Engineer: The target is the disintegrin domain of human Disintegrin and metalloproteinase domain-containing protein 2: QAVCGNAKLEAGEECDCGTEQDCALIGETCCDIATCRFKAGSNCAEGPCCENCLFMSKERMCRPSFEECDLPEYCNGSSASCPENHYVQT

The starting antibody Fv, numbered sequentially along each chain, is: VH: EVQLVESGAEVKKPGSSVKVSCKASGDTFSNYAYSWVRQAPGQGLEWMGGIITFMGTANYAQKFQGRVTITADESTSTAYMELSSLRSEDTAVYYCARHLPPPAGSDSHYQGMEVWGQGTTVTVSS VL: QSALTQPASVSGSLGQSVTISCTGSSSLFSKNGYISWYQQHPGKAPNLMIYDSNRASGVSNRFSGSKSGNTASLTISGLQAEDEADYYCSSNKGNKVVVFGGGTKLTVL

A model of the two together, with the target as the first chain:
């Protein structure tokens, strides 16, 4: 079984912010420290597309275009991660 | 050749508020995250909070939660930090800084603070 | 004091190498915990030197960063007089928090 409380997200865990002190330091409020699962009513704990313990809507931009051929990226509504960066090839 | 220009020095009384501005020039302001970092005399650097402009998301250090408000005005390319209920220990230089864009494979917008303002001295005295 | 621990001071002679350590909790060094290093001369704003083991633009290759376990290191080779400054590490955890170390004063002898 995975080790809850070591700040490493392992198989069987939904989140792991570490010890109580570690979680406070990084402002983590969405993770149940004792179980390493999201608190009731939450579906994420961290990530550019996680806000108030819930996935951001799919209209939210999570990465702008930094170069001419770089496309902006948007949250997908079902993940805390920002989709991988995409470029337009010419 | 991005520059961050902060508002001028301030002298404040205890219990009041201060709002420091940070105007960005030479970049696309809305593409970046900005942080506020303060340094009391003879002390180290202390992160207060930051804003990811294109997401409209502000984050605050636990110590300042409830006293600090960080906002951005895209139309003027200006970030703001407002600190309320000032005390003498809030006397410090307040820096704004622009973060690097996330490196490949990273979702973090708060990596390396590449561009720094000149600092705004705020003195809180009775 | 700080959640990132740095020695208060280090010293080295001209031409030598020094290493400044930065140690913290697993949460600050885990995935999406990125370490940066800043140099600050008296009376000036900090200057970014290293971000996630990369040198910032214009920074001499005498500066390098590394990370092992819960310790990051800034190594400065070929010490020069102008390297005398305060050095800060920082860790950012995702898009939520940035934490600075307490700083290290480097004295060049």
């Amino acid at each position: 079984q995975a080790v809850c409380g070591n700040a490493k997200l392992e198989a069987g865990e939904e989140c792991d912010c570490g010890t109580e002190q570690d979680c406070a330091l990084i402002g983590e409020t969405c993770c149940d420290i004792a179980t390493c699962r999201f608190k009731a009513g939450s579906n994420c704990a961290e990530g550019p597309c996680c806000e108030n313990c819930l996935f951001m809507s799919k209209e939210r931009m999570c990465r702008p275009s930094f170069e001419e051929c770089d496309l902006p990226e948007y949250c997908n509504g079902s993940s805390a991660s920002c989709p991988e960066n995409h470029y337009v090839q010419t | 050749e991005v520059q961050l220009v902060e508002s001028g020095a301030e002298v404040k009384k205890p219990g009041s508020s201060v709002k420091v501005s940070c105007k960005a020039s030479g970049d696309t302001f809305s593409n970046y995250a900005y942080s506020w970092v303060r340094q009391a005399p003879g002390q180290g650097l202390e992160w207060m909070g930051g804003i990811i402009t294109f997401m409209g998301t502000a984050n605050y250090a636990q110590k300042f939660q409830g006293r600090v408000t960080i906002t951005a005005d895209e139309s003027t390319s200006t970030a703001y930090m407002e600190l309320s209920s000032l005390r003498s220990e809030d006397t410090a230089v307040y820096y704004c800084a622009r973060h690097l864009p996330p490196p490949a494979g990273s979702d973090s917008h708060y990596q390396g603070m590449e561009v720094w303002g000149q600092g705004t001295t705020v003195t809180v005295s009775s | 004091q700080s959640a990132l621990t740095q020695p208060a001071s280090v010293s080295g002679s001209l031409g030598q190498s020094v290493t400044i350590s930065c140690t913290g909790s697993s949460s600050l060094f885990s995935k999406n915990g990125y370490i940066s290093w800043y140099q600050q001369h008296p009376g000036k704003a900090p200057n970014l030197m290293i971000y996630d083991s990369n040198r910032a633009s214009g920074v001499s290759n005498r500066f390098s960063g590394s990370k092992s376990g819960n310790t990051a290191s800034l190594t400065i080779s070929g010490l020069q007089a102008e390297d005398e400054a305060d050095y800060y590490c920082s860790s950012n955890k995702g898009n939520k928090v940035v934490v600075f170390g307490g700083g290290t004063k480097l004295t060049v002898l």

Analyst: Every structure and outcome here is a prediction, and none comes from measurement.

Engineer: What does arginine in place of light-chain Lys96 do?

Analyst: Predicted binding is slightly stronger. In CDR-L3, lysine forms a salt bridge with target Glu28 and a hydrogen bond to the backbone of target Ala45. Arginine keeps both and also rests against target Glu28 and Glu46, so its broader charged tip may add a little contact in this setting. This design becomes the template for further swaps.

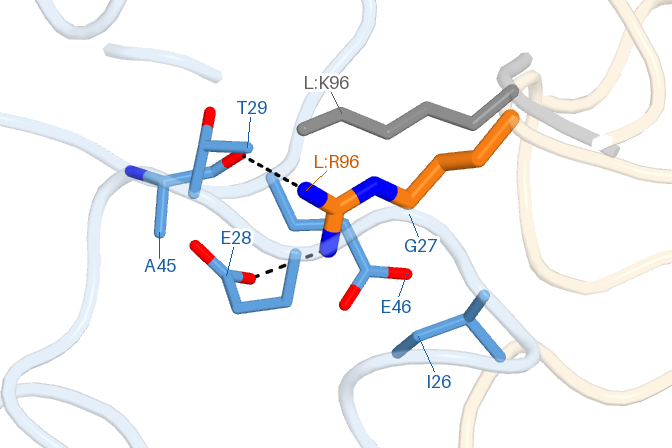
Arginine (orange) in place of light-chain Lys96 (gray), with target residues including Glu28, Ala45 and Glu46 in blue. Only one of the repeated predictions is pictured each time, with dashes for its possible hydrogen bonds; only those that persist from model to model count as bonds in the text.

Engineer: What about aspartate in place of heavy-chain Tyr32, valine in place of heavy-chain His109 and histidine in place of light-chain Gly94?

Analyst: The combination underperforms in silico, so the template stands. Aspartate loses the tyrosine's packing against target Phe66, and valine cannot make the histidine's hydrogen bond to the backbone of target Cys62. These losses may outweigh the new light-chain histidine's hydrogen bond to target Glu46.

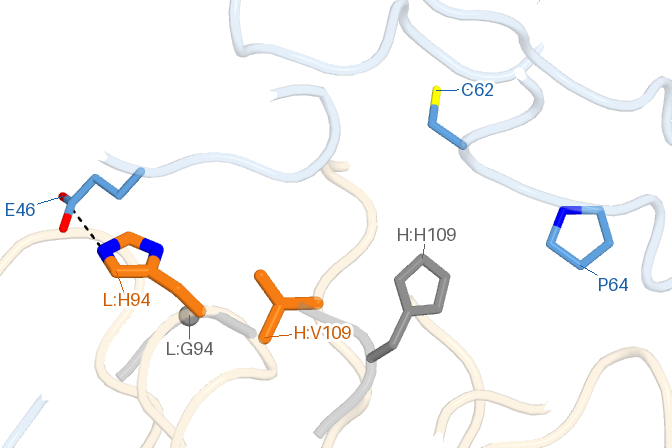
Histidine in place of light-chain Gly94 and valine in place of heavy-chain His109, with target Glu46, Cys62 and Pro64.

Engineer: And tyrosine in place of heavy-chain His109, alone?

Analyst: That is a slight predicted loss, and histidine stays. Tyrosine preserves this CDR-H3 hydrogen bond and adds packing against target Pro48 and Cys62. However, heavy-chain Asp107 loses a salt bridge to target Arg63, and heavy-chain Pro102 leaves target Phe66. The larger ring may shift the loop.

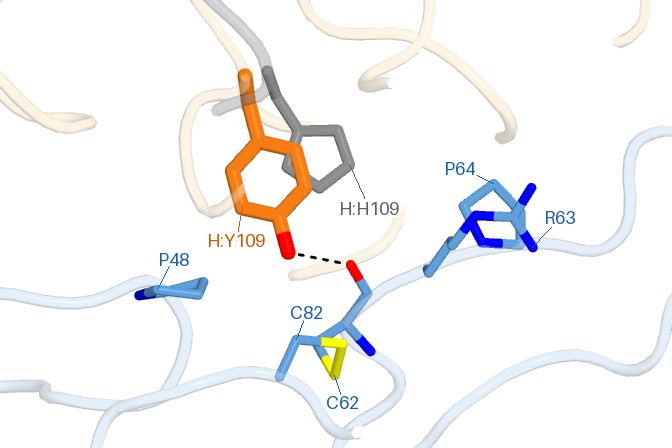
Tyrosine in place of heavy-chain His109, with target Pro48, Cys62 and Arg63.

Engineer: How does the heavy chain take glutamine in place of Met55, lysine in place of Pro103 and proline in place of Ala104?

Analyst: Together they are predicted to improve binding, and all three enter the template. In CDR-H2, glutamine keeps methionine's contacts with target Met56 and Arg60, and trades packing against target Cys62 for hydrogen bonds to the backbone of target Pro48 and Met61. The old CDR-H3 residues have no steady contact, whereas Pro104 lies against target Arg63 and Lys103 grazes it. This trial cannot assign the gain to any one swap.

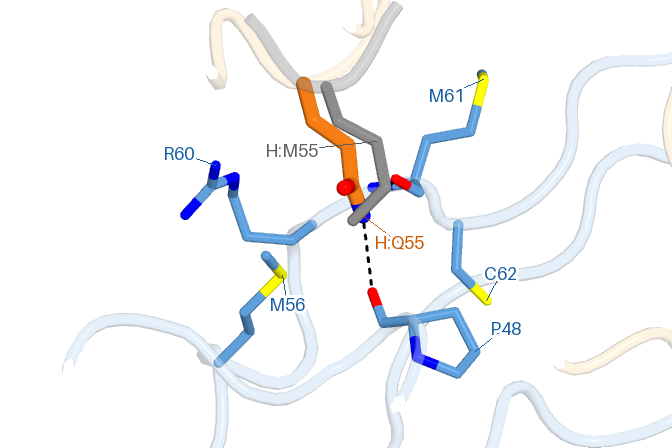
Glutamine in place of heavy-chain Met55, with target Pro48, Met56, Arg60 and Met61.

Engineer: What follows from leucine in place of heavy-chain Gln55 and methionine in place of light-chain Asn95?

Analyst: Predicted binding is weaker, and neither is kept. Leucine lacks glutamine's hydrogen-bonding amide and only brushes target Arg60 and Met61, while methionine loses asparagine's contact with target Gly47. A branched side chain may fit position 55 poorly, though either swap could be responsible.

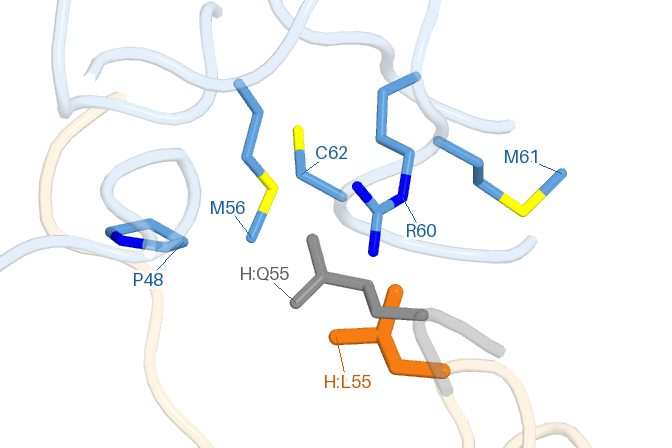
Leucine in place of heavy-chain Gln55, with target Met56, Arg60 and Met61.

Engineer: Take methionine in place of heavy-chain Gln55, arginine in place of light-chain Lys93 and alanine in place of light-chain Gly94.

Analyst: The prediction is about level, so the template stays. Methionine exchanges glutamine's side-chain hydrogen bonds for packing against target Cys62. Arginine, like lysine, touches target Ile26 and forms a salt bridge with target Glu46. Alanine, like glycine, hardly reaches the target.

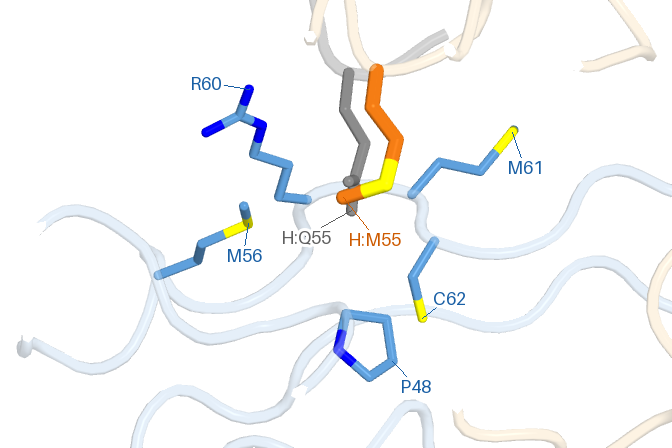
Methionine in place of heavy-chain Gln55, with target Met56, Arg60 and Cys62.

Engineer: What of glycine in place of heavy-chain Pro104, isoleucine in place of heavy-chain Asp107 and serine in place of light-chain Asn95?

Analyst: Predicted binding is essentially unchanged, and none is adopted. Glycine gives up most of proline's contact with target Arg63, and isoleucine is as peripheral as aspartate. Serine keeps asparagine's packing against target Gly47 and hydrogen-bonds to its backbone, suggesting that a small polar residue fits there.

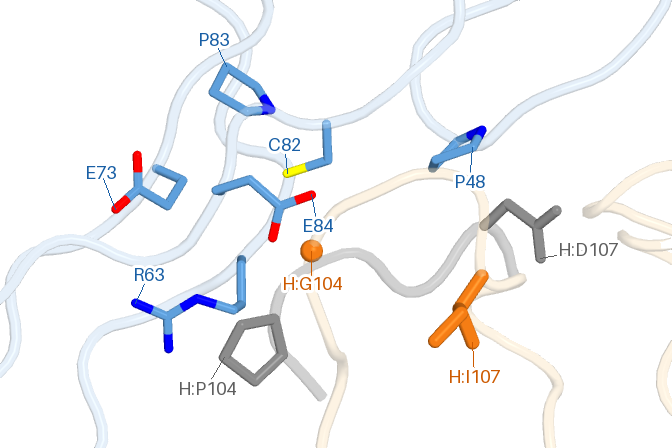
Glycine in place of heavy-chain Pro104 and isoleucine in place of heavy-chain Asp107, with target Pro48, Arg63 and Cys82.

Engineer: How does tyrosine in place of heavy-chain His109 fare on this template?

Analyst: It is expected to hurt, so histidine remains. Both rings touch target Pro48 and hydrogen-bond to the backbone of target Cys62, and tyrosine adds packing against that cysteine. The contacts do not explain the loss.

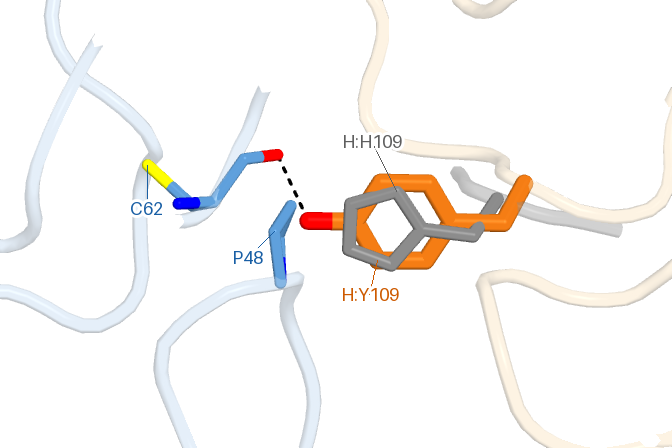
Tyrosine in place of heavy-chain His109, with target Pro48 and Cys62.

Engineer: Consider methionine in place of heavy-chain Gln55, glycine in place of heavy-chain Pro104 and lysine in place of light-chain Arg96.

Analyst: This set is predicted to impair binding and is dropped. Glutamine's hydrogen bonds to target Pro48 and Met61 go, and glycine trades proline's packing against target Arg63 for a backbone hydrogen bond to target Asn85. Lysine retains the salt bridge to target Glu28 without arginine's packing. Small costs may be adding up.

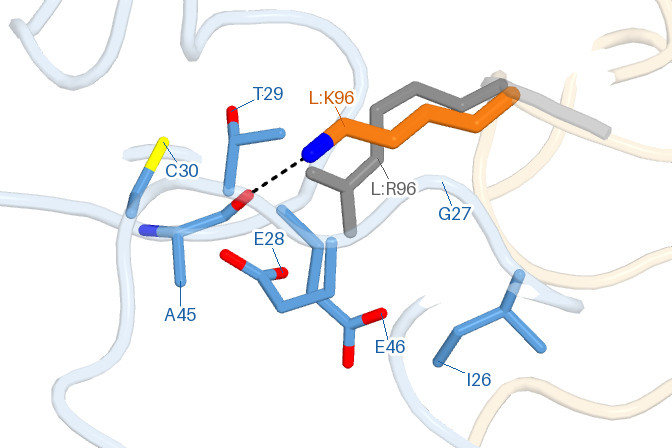
Lysine in place of light-chain Arg96, with target Glu28, Ala45 and Glu46.

Engineer: What does phenylalanine in place of heavy-chain Asp107 bring?

Analyst: It makes little predicted difference, and aspartate stays. Aspartate only skims target Gly47 and Pro48, while the ring lies against both, plus target Glu46 and Ser81. Covering more surface does not by itself strengthen predicted binding.

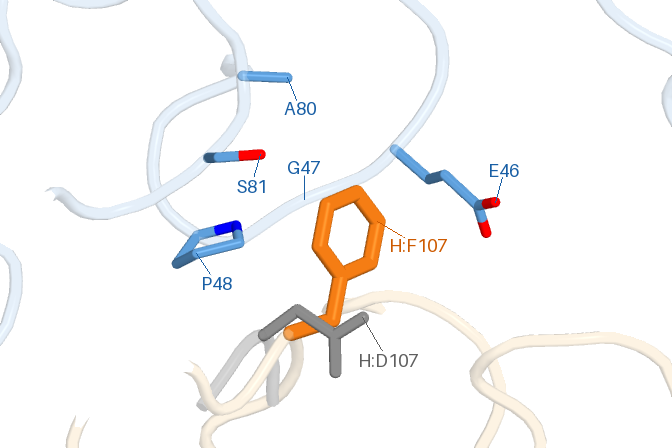
Phenylalanine in place of heavy-chain Asp107, with target Glu46, Gly47, Pro48 and Ser81.

Engineer: And leucine in place of light-chain Asn95?

Analyst: That is a predicted loss, so asparagine is retained. Its contact with target Gly47 disappears, and heavy-chain Gln55 also loses its hold on target Pro48, Met56 and Arg60. A hydrophobic residue here may disturb how both chains sit.

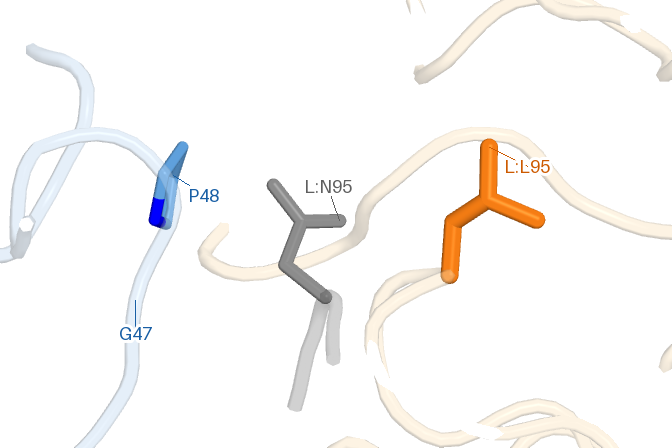
Leucine in place of light-chain Asn95, with target Gly47 and Pro48.

Engineer: What about methionine in place of heavy-chain Gln55 by itself?

Analyst: The two perform about equally in silico, and the template keeps glutamine. Both touch target Met56 and hydrogen-bond through their backbone to target Arg60. Methionine's packing against target Cys62 may offset the lost amide hydrogen bonds. This suggests that glutamine alone does not explain the earlier three-swap gain.

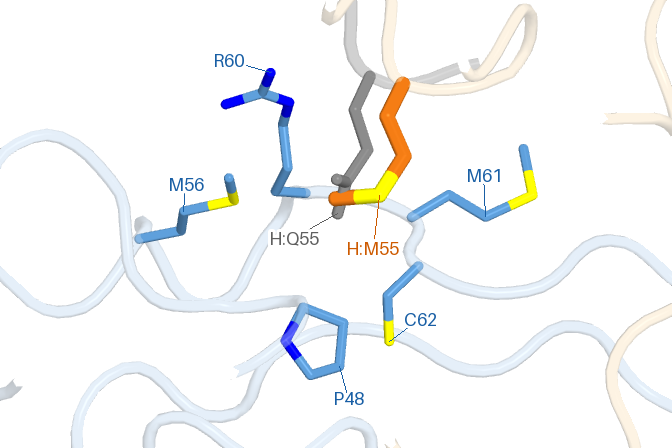
Methionine in place of heavy-chain Gln55, with target Pro48, Met56, Arg60 and Cys62.

Engineer: How about arginine in place of heavy-chain Thr57, tyrosine in place of light-chain Gly94 and threonine in place of light-chain Asn95?

Analyst: This trial underperforms in silico and is set aside. Where the old residues make only glancing contact, arginine forms a salt bridge with target Glu51 and tyrosine covers target Glu46, Gly47 and Pro48. But threonine loses asparagine's contact with target Gly47, and heavy-chain Gln55 loses contacts with target Pro48 and Met56, which may cost more.

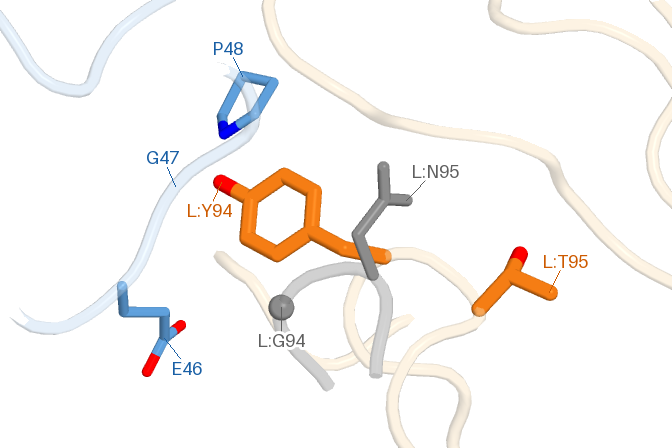
Tyrosine in place of light-chain Gly94 and threonine in place of light-chain Asn95, with target Glu46, Gly47 and Pro48 and the old binder overlaid on the new pose.

Engineer: What happens with glutamine in place of light-chain Gly94 and lysine in place of light-chain Arg96?

Analyst: Predicted binding holds about steady, and the template is unchanged. Glutamine reaches further than glycine, resting against target Glu46 and hydrogen-bonding to the backbone of target Gly47. Lysine preserves arginine's salt bridge to target Glu28 and hydrogen bond to target Ala45.

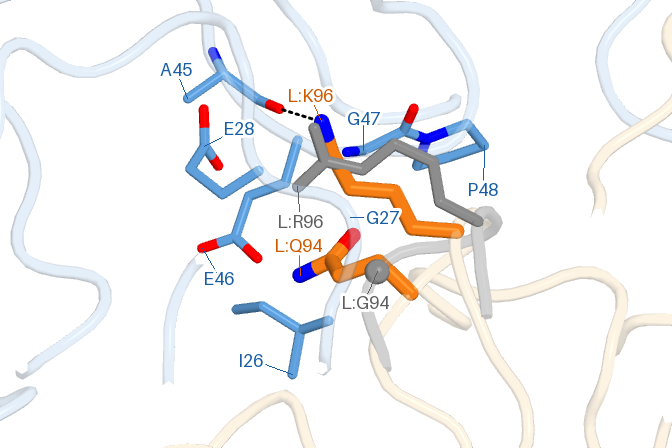
Glutamine in place of light-chain Gly94 and lysine in place of light-chain Arg96, with target Glu28, Ala45, Glu46 and Gly47.

Engineer: And phenylalanine in place of light-chain Tyr34, with arginine in place of light-chain Lys93?

Analyst: The pair gives a slight predicted gain and joins the template. Arginine keeps lysine's contacts with target Ile26 and Glu46 and adds a hydrogen bond to the backbone of target Asp16. Neither ring at position 34 steadily touches the target. The new bond may help, but arginine lacks it in the earlier, level combination, so phenylalanine could contribute indirectly.

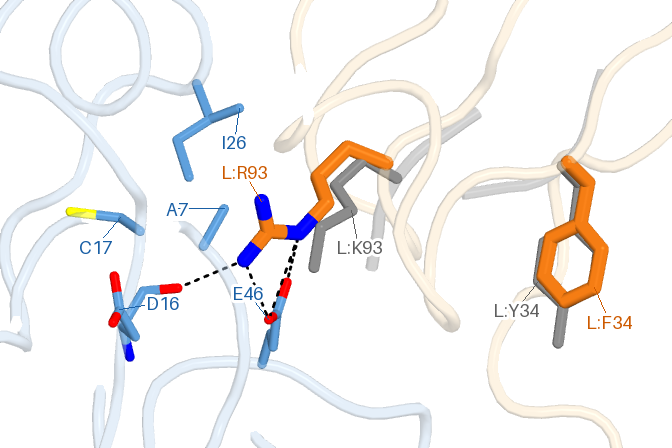
Arginine in place of light-chain Lys93 and phenylalanine in place of light-chain Tyr34, with target Asp16, Ile26 and Glu46.

Engineer: What about glycine in place of heavy-chain Pro104 and aspartate in place of heavy-chain Gly105?

Analyst: The predicted effect is neutral, and neither is carried forward. Proline's packing against target Arg63 goes, as does Gly105's faint contact with target Cys82 and Glu84. Heavy-chain Asp107 gains a salt bridge to target Arg63, which may compensate.

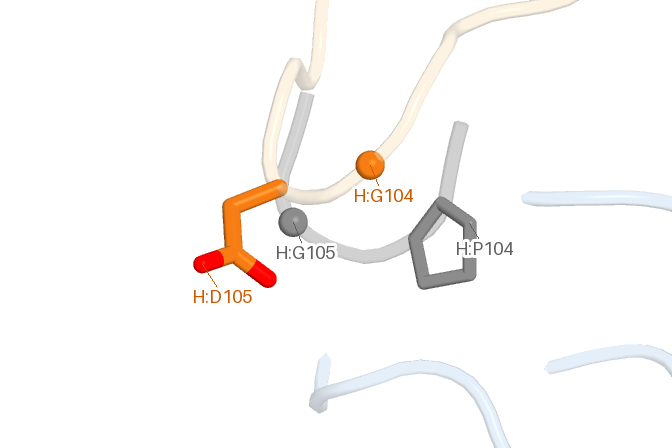
Glycine in place of heavy-chain Pro104 and aspartate in place of heavy-chain Gly105, with the old binder overlaid on the new pose and no target residue near enough to draw.

Engineer: How does the heavy chain take glutamate in place of Gln55, aspartate in place of Pro104 and isoleucine in place of His109?

Analyst: Predicted binding is far weaker, and the template stands. Glutamate cannot donate glutamine's hydrogen bonds to the target backbone, and isoleucine loses histidine's bond to target Cys62. Aspartate adds a salt bridge to target Arg63 and a hydrogen bond to target His86, but sits near the like charge of target Glu73. Lost bonds and repulsion may both contribute.

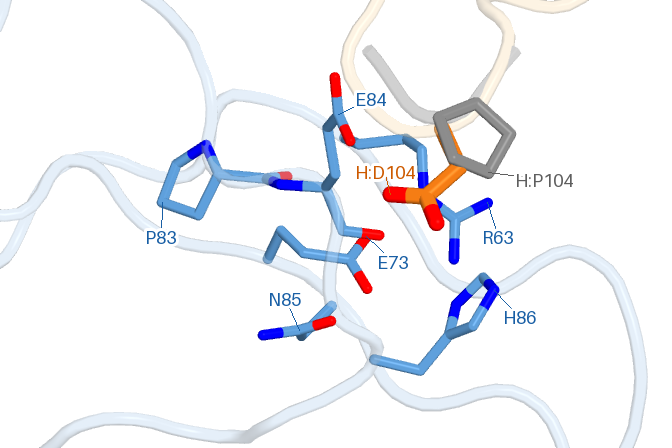
Aspartate in place of heavy-chain Pro104, with target Arg63, Glu73, Glu84 and His86.

Engineer: And lysine in place of light-chain Arg96 on its own?

Analyst: The prediction scarcely moves, and arginine stays. Lysine loses the packing against target Ile26 but keeps the contacts with target Glu28, Ala45 and Glu46. Arginine's slight early advantage seems to depend on its surroundings.

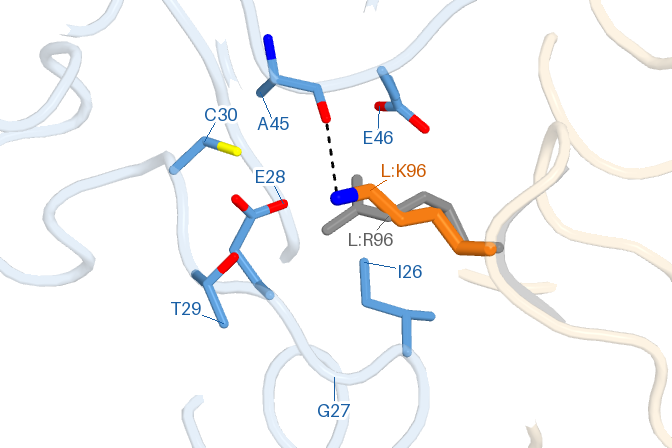
Lysine in place of light-chain Arg96, with target Ile26, Glu28, Ala45 and Glu46.

Engineer: Which design comes out best overall?

Analyst: The one with heavy-chain Gln55, Lys103 and Pro104 and light-chain Phe34, Arg93 and Arg96. It far outperforms the starting design in silico, with moderate confidence in its modelled interface: VH: EVQLVESGAEVKKPGSSVKVSCKASGDTFSNYAYSWVRQAPGQGLEWMGGIITFQGTANYAQKFQGRVTITADESTSTAYMELSSLRSEDTAVYYCARHLPPKPGSDSHYQGMEVWGQGTTVTVSS VL: QSALTQPASVSGSLGQSVTISCTGSSSLFSKNGFISWYQQHPGKAPNLMIYDSNRASGVSNRFSGSKSGNTASLTISGLQAEDEADYYCSSNRGNRVVVFGGGTKLTVL

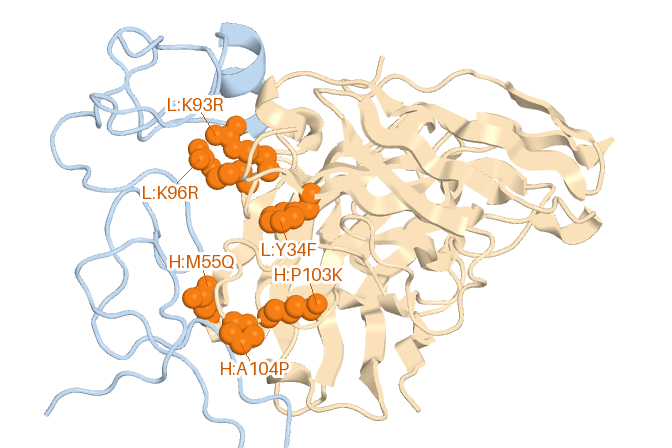
The whole final complex, with the target pale blue, the binder pale orange and side chains that differ from the start as orange spheres.

Engineer: What does this target want from a binder?

Analyst: The predictions favor positive side chains at light-chain 93 and 96, facing target Glu46 and Glu28, with arginine at most slightly ahead of lysine. Light-chain 95 suits asparagine, or perhaps serine, against target Gly47. Heavy-chain 55 suits an unbranched, uncharged glutamine or methionine beside target Met56, and heavy-chain 109 suits histidine, bonded to the backbone of target Cys62.

The model also retains hydrophobic packing, largely untested by these swaps. Heavy-chain Tyr32, Pro101 and Pro102 meet target Phe66, heavy-chain Phe54 meets target Pro64, and light-chain Leu28, Val97 and Val99 cover the target's helical Leu25 and Ile26. Heavy-chain 107 appears tolerant of change.

The predictions disfavor tyrosine at heavy-chain 109 and leucine at light-chain 95. From combined swaps only, they also caution against aspartate at heavy-chain 32 or 104, leucine or glutamate at heavy-chain 55, valine or isoleucine at heavy-chain 109, and methionine or threonine at light-chain 95.